# Changing a minibinder against trihydroxytoluene oxygenase

Our target was the trihydroxytoluene oxygenase protein from leotiomyceta.

Target sequence: MTVAYIVLLQLGHYGLCVRDFVTQWKFYVNNFNLVPTDWLYIDEPDGSKRDVALFAHIDRGEDYVDHHTFFLSTNKSSHVHHCSFEVHDFDTQLLGHKWLAKRGYKSVWGVGRHILGSQIFDYWWDTSGFMIEHYADGDQINHKTPIGRGPAGDESLAVWGPEVPATFLD

Starting binder: HLYLHRAFVFIIRNDDGSIGIIVTLFRSRDGDEYILLIIGERRRDGREYLYQILFKIDGDRLRLVARIDDDGNFIFFR

Predicted structure:
């Protein structure tokens, strides 16, 4: 029996993987009130650096906003990487983690704390094959926050927590 | 610039695969309203596709403004 349903959820932030990173980040930054927070680059064989990922926040001037509402990453396959939802605090997040584990849901990565944005993260596969993140305690920033730029590396993604899965940015 | 107002997620699941839709609502400085649909399709064989479609709200109609295909190519209408 085929079952179709629609679930309406309000997001905290979302992330996309795209084949044409430059065209996509320009579309978002140039047409929307999204401003870069942090860039991630890789080193090219010729010694130059190529930006391959972007965290962006909503521009509200001096008003503080979340570190990012939008994440964009270069990939061979264009797809939605994840959708994320803020939970109240770390206690709620840890109890939620245990609840999902007891019910046999498939963990992706977590619990840990990201370096960029300082969010306490927990990634899970939903039953439809989409990646869902629950997060807490992220940085708040405004237009005075300097734009960051750093290398894209597995060991630079988390302050503490389990090792990042090899396929996390696939 | 278009200014983000709200974002919502819809999930549609059937025997052929899953479709996740992110609906983002924007306003221009002049008060015009826009919808950007971000559509992620996951087929049963594991293939994934991404489509992005920008509409302008024109009264009770949606006017197609732009589309970004799976390869990232922009298609502007008008």
């Amino acid at each position: 029996m085929t079952v179709a349903y629609i679930v309406l959820l309000q997001l905290g932030h979302y992330g996309l993987c795209v084949r044409d990173f430059v065209t996509q980040w320009k579309f978002y930054v140039n047409n929307f009130n999204l401003v870069p927070t942090d860039w991630l680059y890789i080193d090219e064989p010729d010694g130059s650096k190529r930006d391959v990922a972007l965290f962006a926040h909503i521009d509200r001037g001096e008003d503080y906003v979340d570190h990012h509402t939008f994440f964009l990453s270069t990939n061979k396959s264009s797809h939605v990487h994840h959708c994320s939802f803020e939970v109240h605090d770390f206690d709620t997040q840890l109890l939620g983690h245990k609840w999902l584990a007891k019910r046999g849901y498939k963990s992706v990565w977590g619990v840990g704390r990201h370096i960029l944005g300082s969010q306490i993260f927990d990634y899970w596969w939903d039953t439809s094959g989409f990646m869902i993140e629950h997060y807490a305690d992220g940085d708040q920033i405004n237009h005075k926050t300097p734009i960051g730029r750093g290398p894209a590396g597995d060991e630079s993604l988390a302050v503490w927590g389990p090792e990042v899965p090899a396929t996390f940015l696939d | 610039h278009l200014y983000l107002h709200r974002a919502f997620v819809f999930i549609i699941r059937n025997d052929d695969g899953s479709i996740g839709i992110i609906v983002t609502l924007f306003r221009s400085r002049d008060g015009d309203e826009y919808i950007l649909l971000i559509i992620g399709e996951r087929r049963r064989d594991g293939r994934e596709y991404l489509y992005q479609i920008l509409f302008k709200i024109d009264g009770d109609r949606l006017r197609l403004v732009a589309r970004i295909d799976d390869d990232g190519n922009f298609i502007f209408f008008r």

All the structures and binding outcomes here were computational predictions, and none was measured.

## Across the binder's strands

Let's begin with A7M, in the binder's first strand. Predicted affinity decreased. Methionine offered a longer nonpolar side chain than alanine, but neither this design nor the starting one could be placed reliably on the target, so contacts gave no explanation.

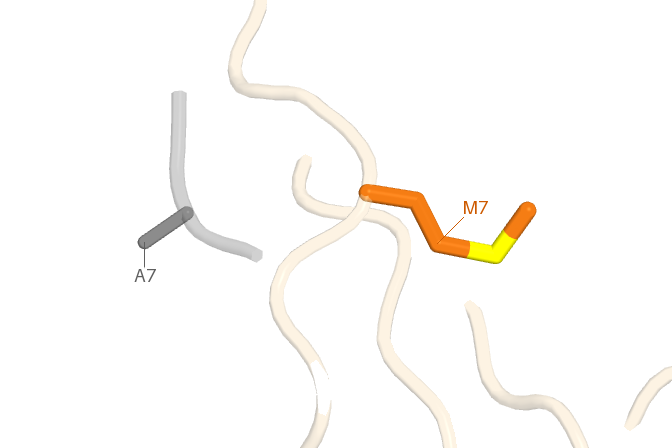
Binder change A7M, with no target residue near enough to draw; close-ups show old side chains in gray, new ones in orange and target residues in blue. These views use one predicted model apiece and draw its polar contacts as dashes; a bond that most other predictions lack is treated as absent in the text.

Back on the starting sequence, I68M in the fifth strand was predicted to bind worse. A branched side chain became a flexible one, and the binder's placement remained uncertain.

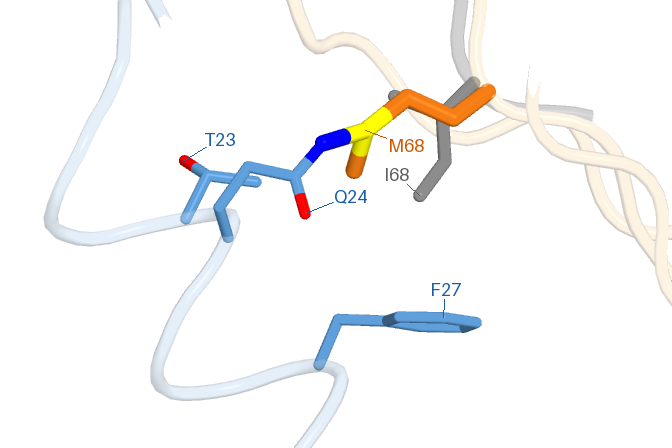
Binder change I68M with target T23, Q24 and F27.

What about Q52R, in the fourth strand? Predicted affinity was lower than at the start. A neutral amide gave way to a positive charge, with no dependable contacts to interpret.

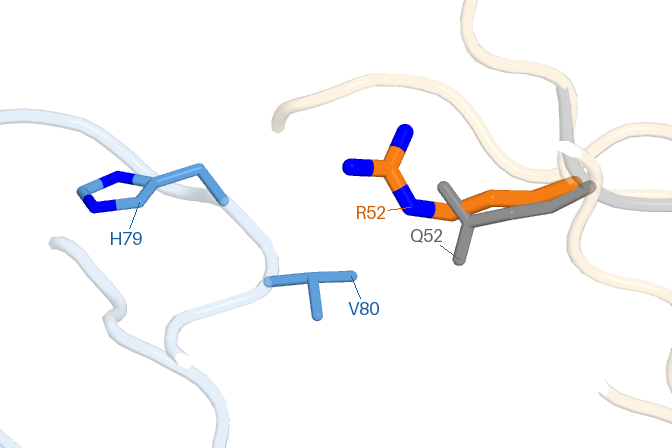
Binder change Q52R with target H79 and V80.

On the same strand, L50D was expected to reduce affinity. Aspartate generally suits strands poorly, which may have mattered, but the model again offered no settled interface.

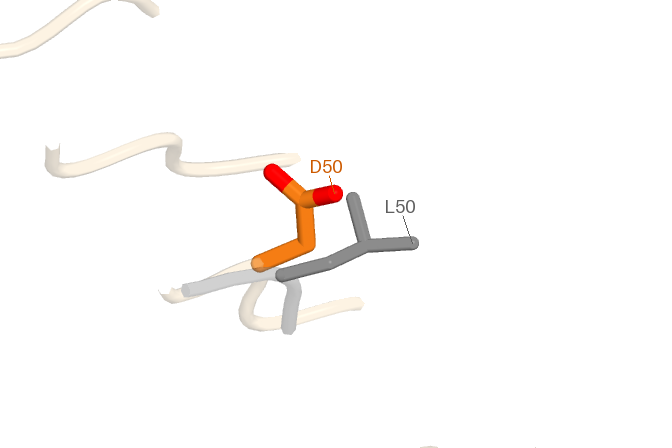
Binder change L50D, with no target residue near enough to draw.

The next design combined A7S and I11W in the first strand, R42A in the third and L50Y in the fourth. It was predicted to bind worse than the start. Two new aromatic rings brought no clear binding arrangement, and no single change could be blamed.

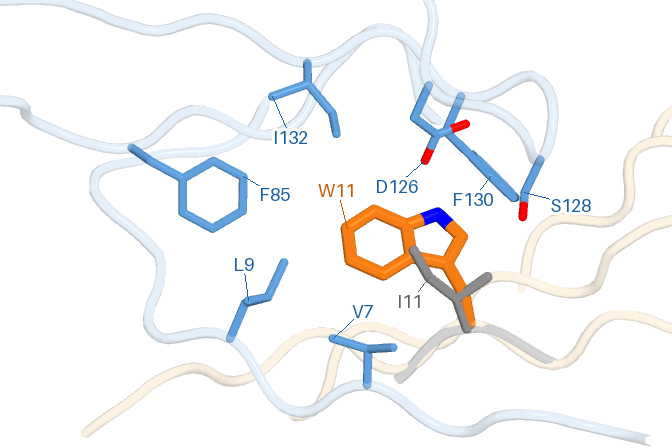
Binder change I11W with target residues including L9, F85 and F130.

Then came F8Y and F10V in the first strand, S18G in the second and Q52F in the fourth. Predicted affinity decreased, again without trustworthy contacts to say why. The starting sequence remained the best design so far.

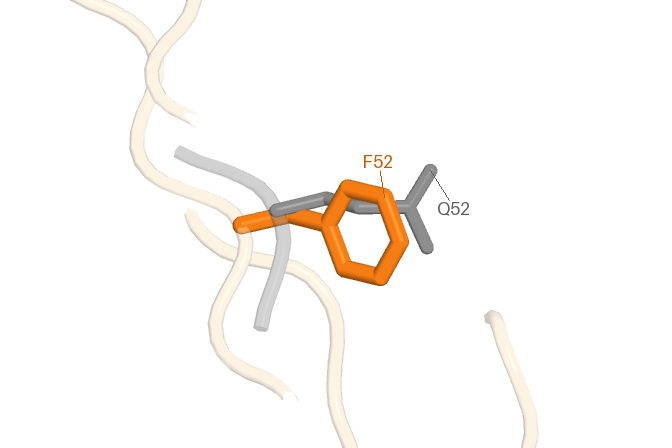
Binder change Q52F, with no target residue near enough to draw.

Now consider I11L, in the first strand. Predicted affinity increased. The binder took up a well-defined position, with its L11 resting against target F130. Leucine and isoleucine differ only in where they branch, so shape plausibly mattered, although one contact hardly explained the whole complex settling. I11L was carried forward.

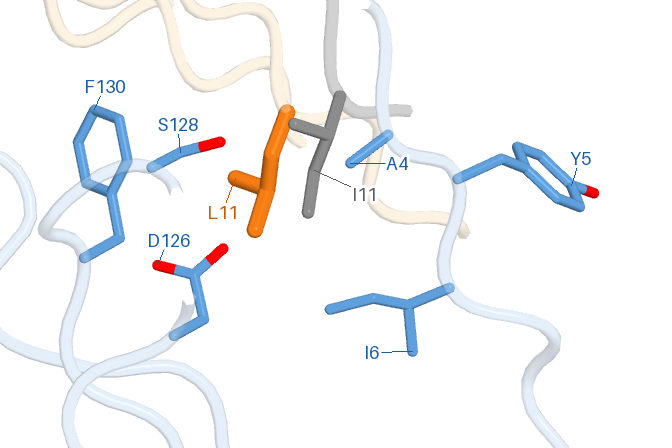
Binder change I11L with target residues including Y5, S128 and F130.

## The surface around target L16 and R19

On that background, L50I in the fourth strand was paired with D70Y in a loop. Predicted affinity was much lower. Binder L50 had lain against target L16, S78 and H79, while binder D70 had made a salt bridge and a backbone hydrogen bond to target R19. After the changes, the binder could no longer be placed with confidence. Either could have been responsible, and neither was kept.

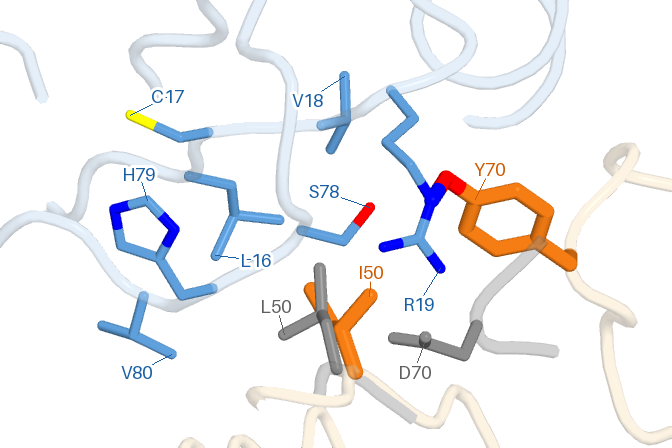
Binder changes L50I and D70Y with target residues including L16, R19, S78 and H79.

I38R, alone in the third strand, was predicted to bind far worse. Binder I38 had sat against target Y14 and L16, and with arginine the defined arrangement disappeared. The likely lesson was that this largely nonpolar patch could not accommodate a long, charged side chain.

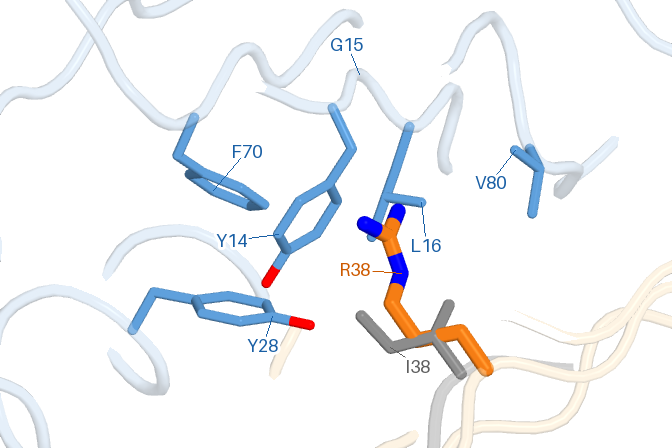
Binder change I38R, overlaid on the earlier complex, with target residues including Y14 and L16.

With L50E and the loop change D71E, predicted affinity decreased sharply. Binder D71 had formed another salt bridge to target R19, but this design had no reliable placement at all. D71E preserved a charge, whereas L50E introduced one beside target L16, making it the more natural suspect, though the pair was not separated. The best design so far still carried only I11L.

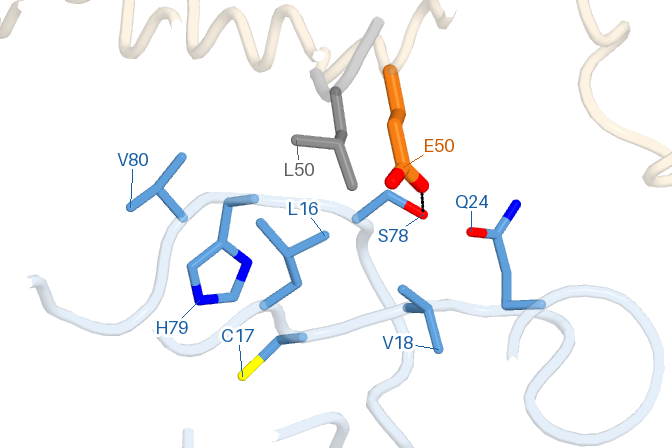
Binder change L50E with target residues including L16, S78 and H79.

## The first two strands and their surroundings

Turn now to G20L, in the second strand. Predicted affinity was much higher. Glycine, lacking a side chain, had only grazed target F130, whereas leucine reached target V80, C83 and F130. It probably filled a hydrophobic space that had been left empty.

Elsewhere, binder L11 gained contacts with target Y5 and S128, and binder H5 with target I58, while binder H1 let go of target N30, N31 and F32. G20L was carried forward.

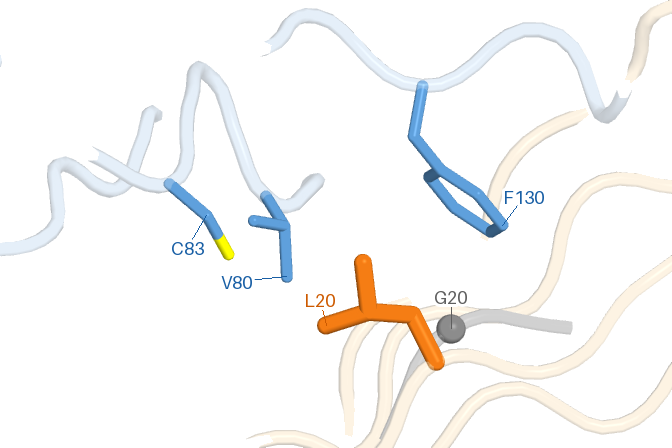
Binder change G20L with target V80, C83 and F130.

The following design put R6E and R13E in the first strand, and L50F and Q52M in the fourth. These changes were expected to reduce affinity greatly. Binder position 6 nearly lost touch with target Q10, and position 13 traded target Y5 and T127 for a hydrogen bond to S128. Binder Q52 had hydrogen-bonded to target Q24 and Y28, which methionine merely brushed, and binder F26 lost target Y28 and L34.

Notice that binder F50 touched more of the target than leucine had, adding V18 and V80, yet the design was dropped. The lost hydrogen bonds or the two charge reversals may have outweighed any benefit.

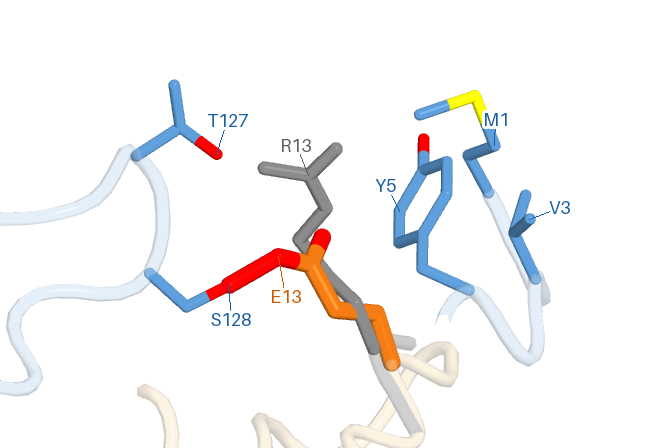
Binder change R13E with target residues including Y5, T127 and S128.

V9M in the first strand, together with F74L in the sixth, was predicted to bind better. Binder M9 retained the backbone hydrogen bond to target L9 and the contacts with L11 and F85, while its packing shifted from L9 to C83 and I132. Binder L74 met target T23 and F27, as phenylalanine had. The contacts of binder H1 returned, and those recently gained by binder H5 and L11 went away.

Methionine's reach into a nonpolar patch offered one explanation, but the credit belonged to the pair, and both were kept.

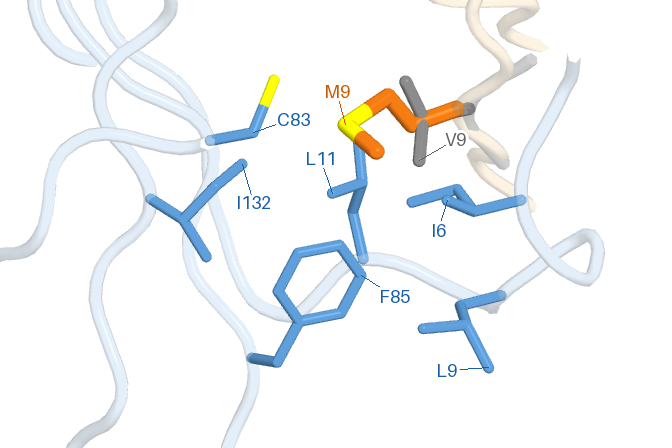
Binder change V9M with target residues including L11, C83, F85 and I132.

Next came H1R at the amino terminus, A7M and R13K in the first strand, and S18A in the second. Predicted affinity increased. Binder H1 had engaged target N30, N31 and F32; arginine instead hydrogen-bonded to the F32 backbone, touched N33 and formed a salt bridge with D59. Binder M7 kept alanine's backbone pairing and contact with target L11 and extended to Y14 and T69. Binder K13 settled against target Y5, where arginine's contacts had become glancing. Binder position 18 stayed against target F130, and binder M9 lost target I132.

All four changes were carried forward, with their shares unresolved. Remember that A7M alone had lowered predicted affinity at the start. Perhaps it needed an established interface, or perhaps its companions compensated for it.

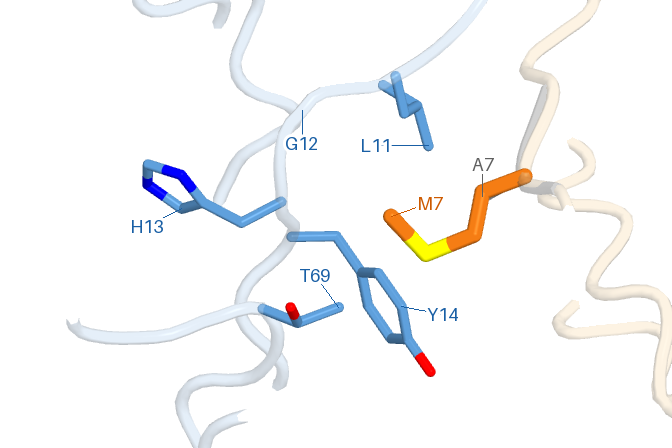
Binder change A7M with target residues including L11, Y14 and T69.

## Around the target's S78 and H79

E48R, in the fourth strand, left predicted affinity about the same. Glutamate had leaned on target H79. Arginine did too, adding hydrogen bonds to H79 and the backbone of target D170, while binder N14 lost its contact with target T2. The new bonds may have done little more than replace bonds to water. The change was not kept.

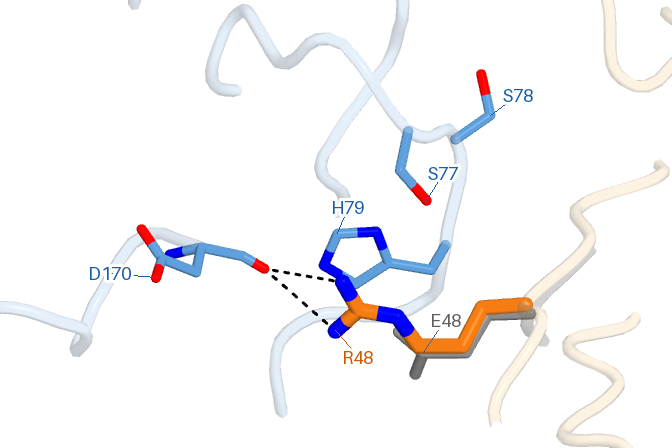
Binder change E48R with target S77, S78, H79 and D170.

What about D70N, in the loop? Predicted affinity was essentially unchanged. Asparagine gave up the salt bridge to target R19 but preserved the backbone hydrogen bond to target S78. Binder K13 also lost target Y5, and binder N14 its backbone pairing with target V3. The charge seemed dispensable, perhaps because binder D71 also paired with R19. The best design so far retained D70.

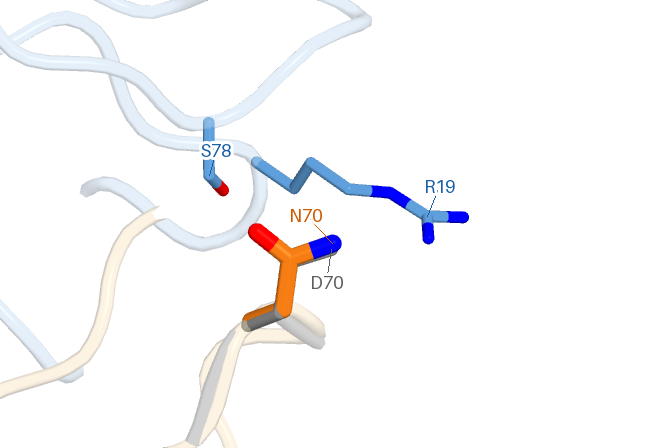
Binder change D70N with target R19 and S78.

E48R then returned alongside I57V, also in the fourth strand, and the design was predicted to bind about as well as the best design so far. Arginine repeated its bonds to target H79 and D170, while neither residue at binder position 57 touched the target consistently. Small shifts near target V3 and Y5 brought no evident advantage, and neither change was adopted.

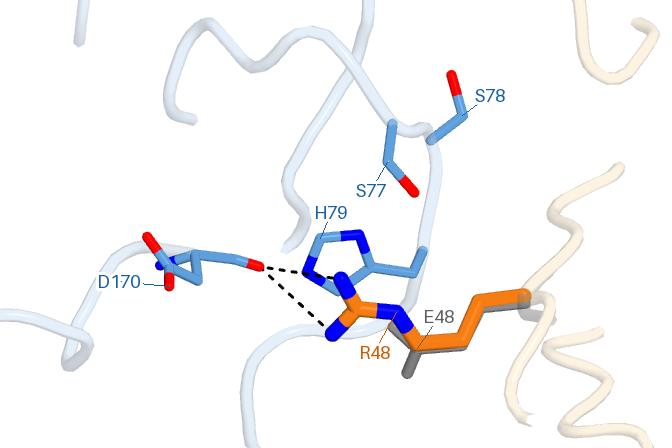
Binder change E48R, in the design with I57V, beside target S77, S78, H79 and D170.

Another design combined L11M in the first strand, R42Y in the third, and L50Q and Q52D in the fourth. Predicted affinity was far lower. Binder positions 11 and 42 both stayed on target F130, but M11 exchanged target S128 for D126, and Y42 hydrogen-bonded to the backbone of target V80 instead of S128. Binder Q50 kept leucine's neighbours, setting a polar amide against target L16. Binder D52 bonded to target Y28 but no longer to Q24, and binder L4 and T24 lost target I58 and Y14, respectively.

A poorer chemical match along the fourth strand was plausible, though not isolated. These changes were dropped.

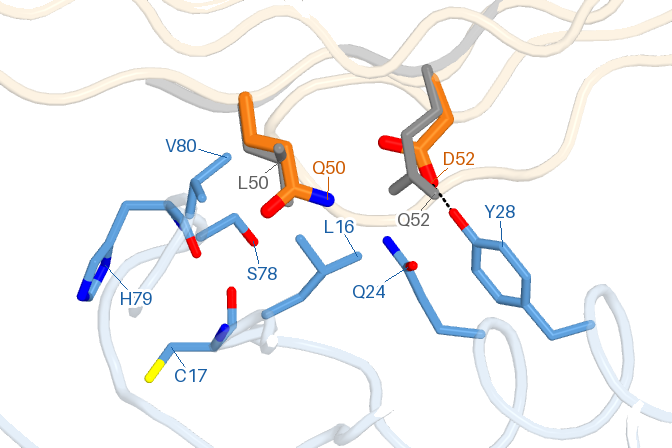
Binder changes L50Q and Q52D with target residues including L16, Q24, Y28 and H79.

## The interface as a whole

So where did we end up? The best design overall carried H1R, A7M, V9M, I11L, R13K, S18A, G20L and F74L. It had a confidently modelled interface and was predicted to bind far better than the start.

Final binder: RLYLHRMFMFLIKNDDGAILIIVTLFRSRDGDEYILLIIGERRRDGREYLYQILFKIDGDRLRLVARIDDDGNLIFFR

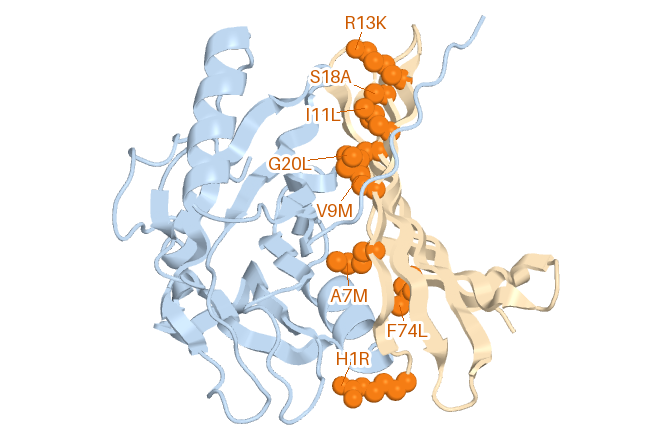
The final complex, with the target in pale blue, the binder in pale orange and side chains that differ from the start as orange spheres.

What should you take away? The predictions favored a binder whose first strand paired, backbone to backbone, with target V3, Y5, L9 and L11, supported by nonpolar side chains. The clearest evidence was for leucine at binder positions 11 and 20, both against target F130, with L20 also reaching V80 and C83. Methionines at binder positions 7 and 9, and an arginine at position 1 facing target D59, were favored only as parts of combinations.

The favored design also retained binder I38 and L50 against target L16, binder Q52 bonding to target Q24 and Y28, and acidic loop residues beside target R19, although the charge at binder position 70 appeared optional.

The predictions argued against arginine at binder position 38 and, more tentatively, against replacing binder L50 or Q52. Every design that replaced either had lower predicted affinity, but those changes came in groups or before the interface was defined. Extra hydrogen bonds from binder position 48 brought no clear benefit, whereas the largest predicted gain came from putting a leucine where a glycine had faced a nonpolar patch.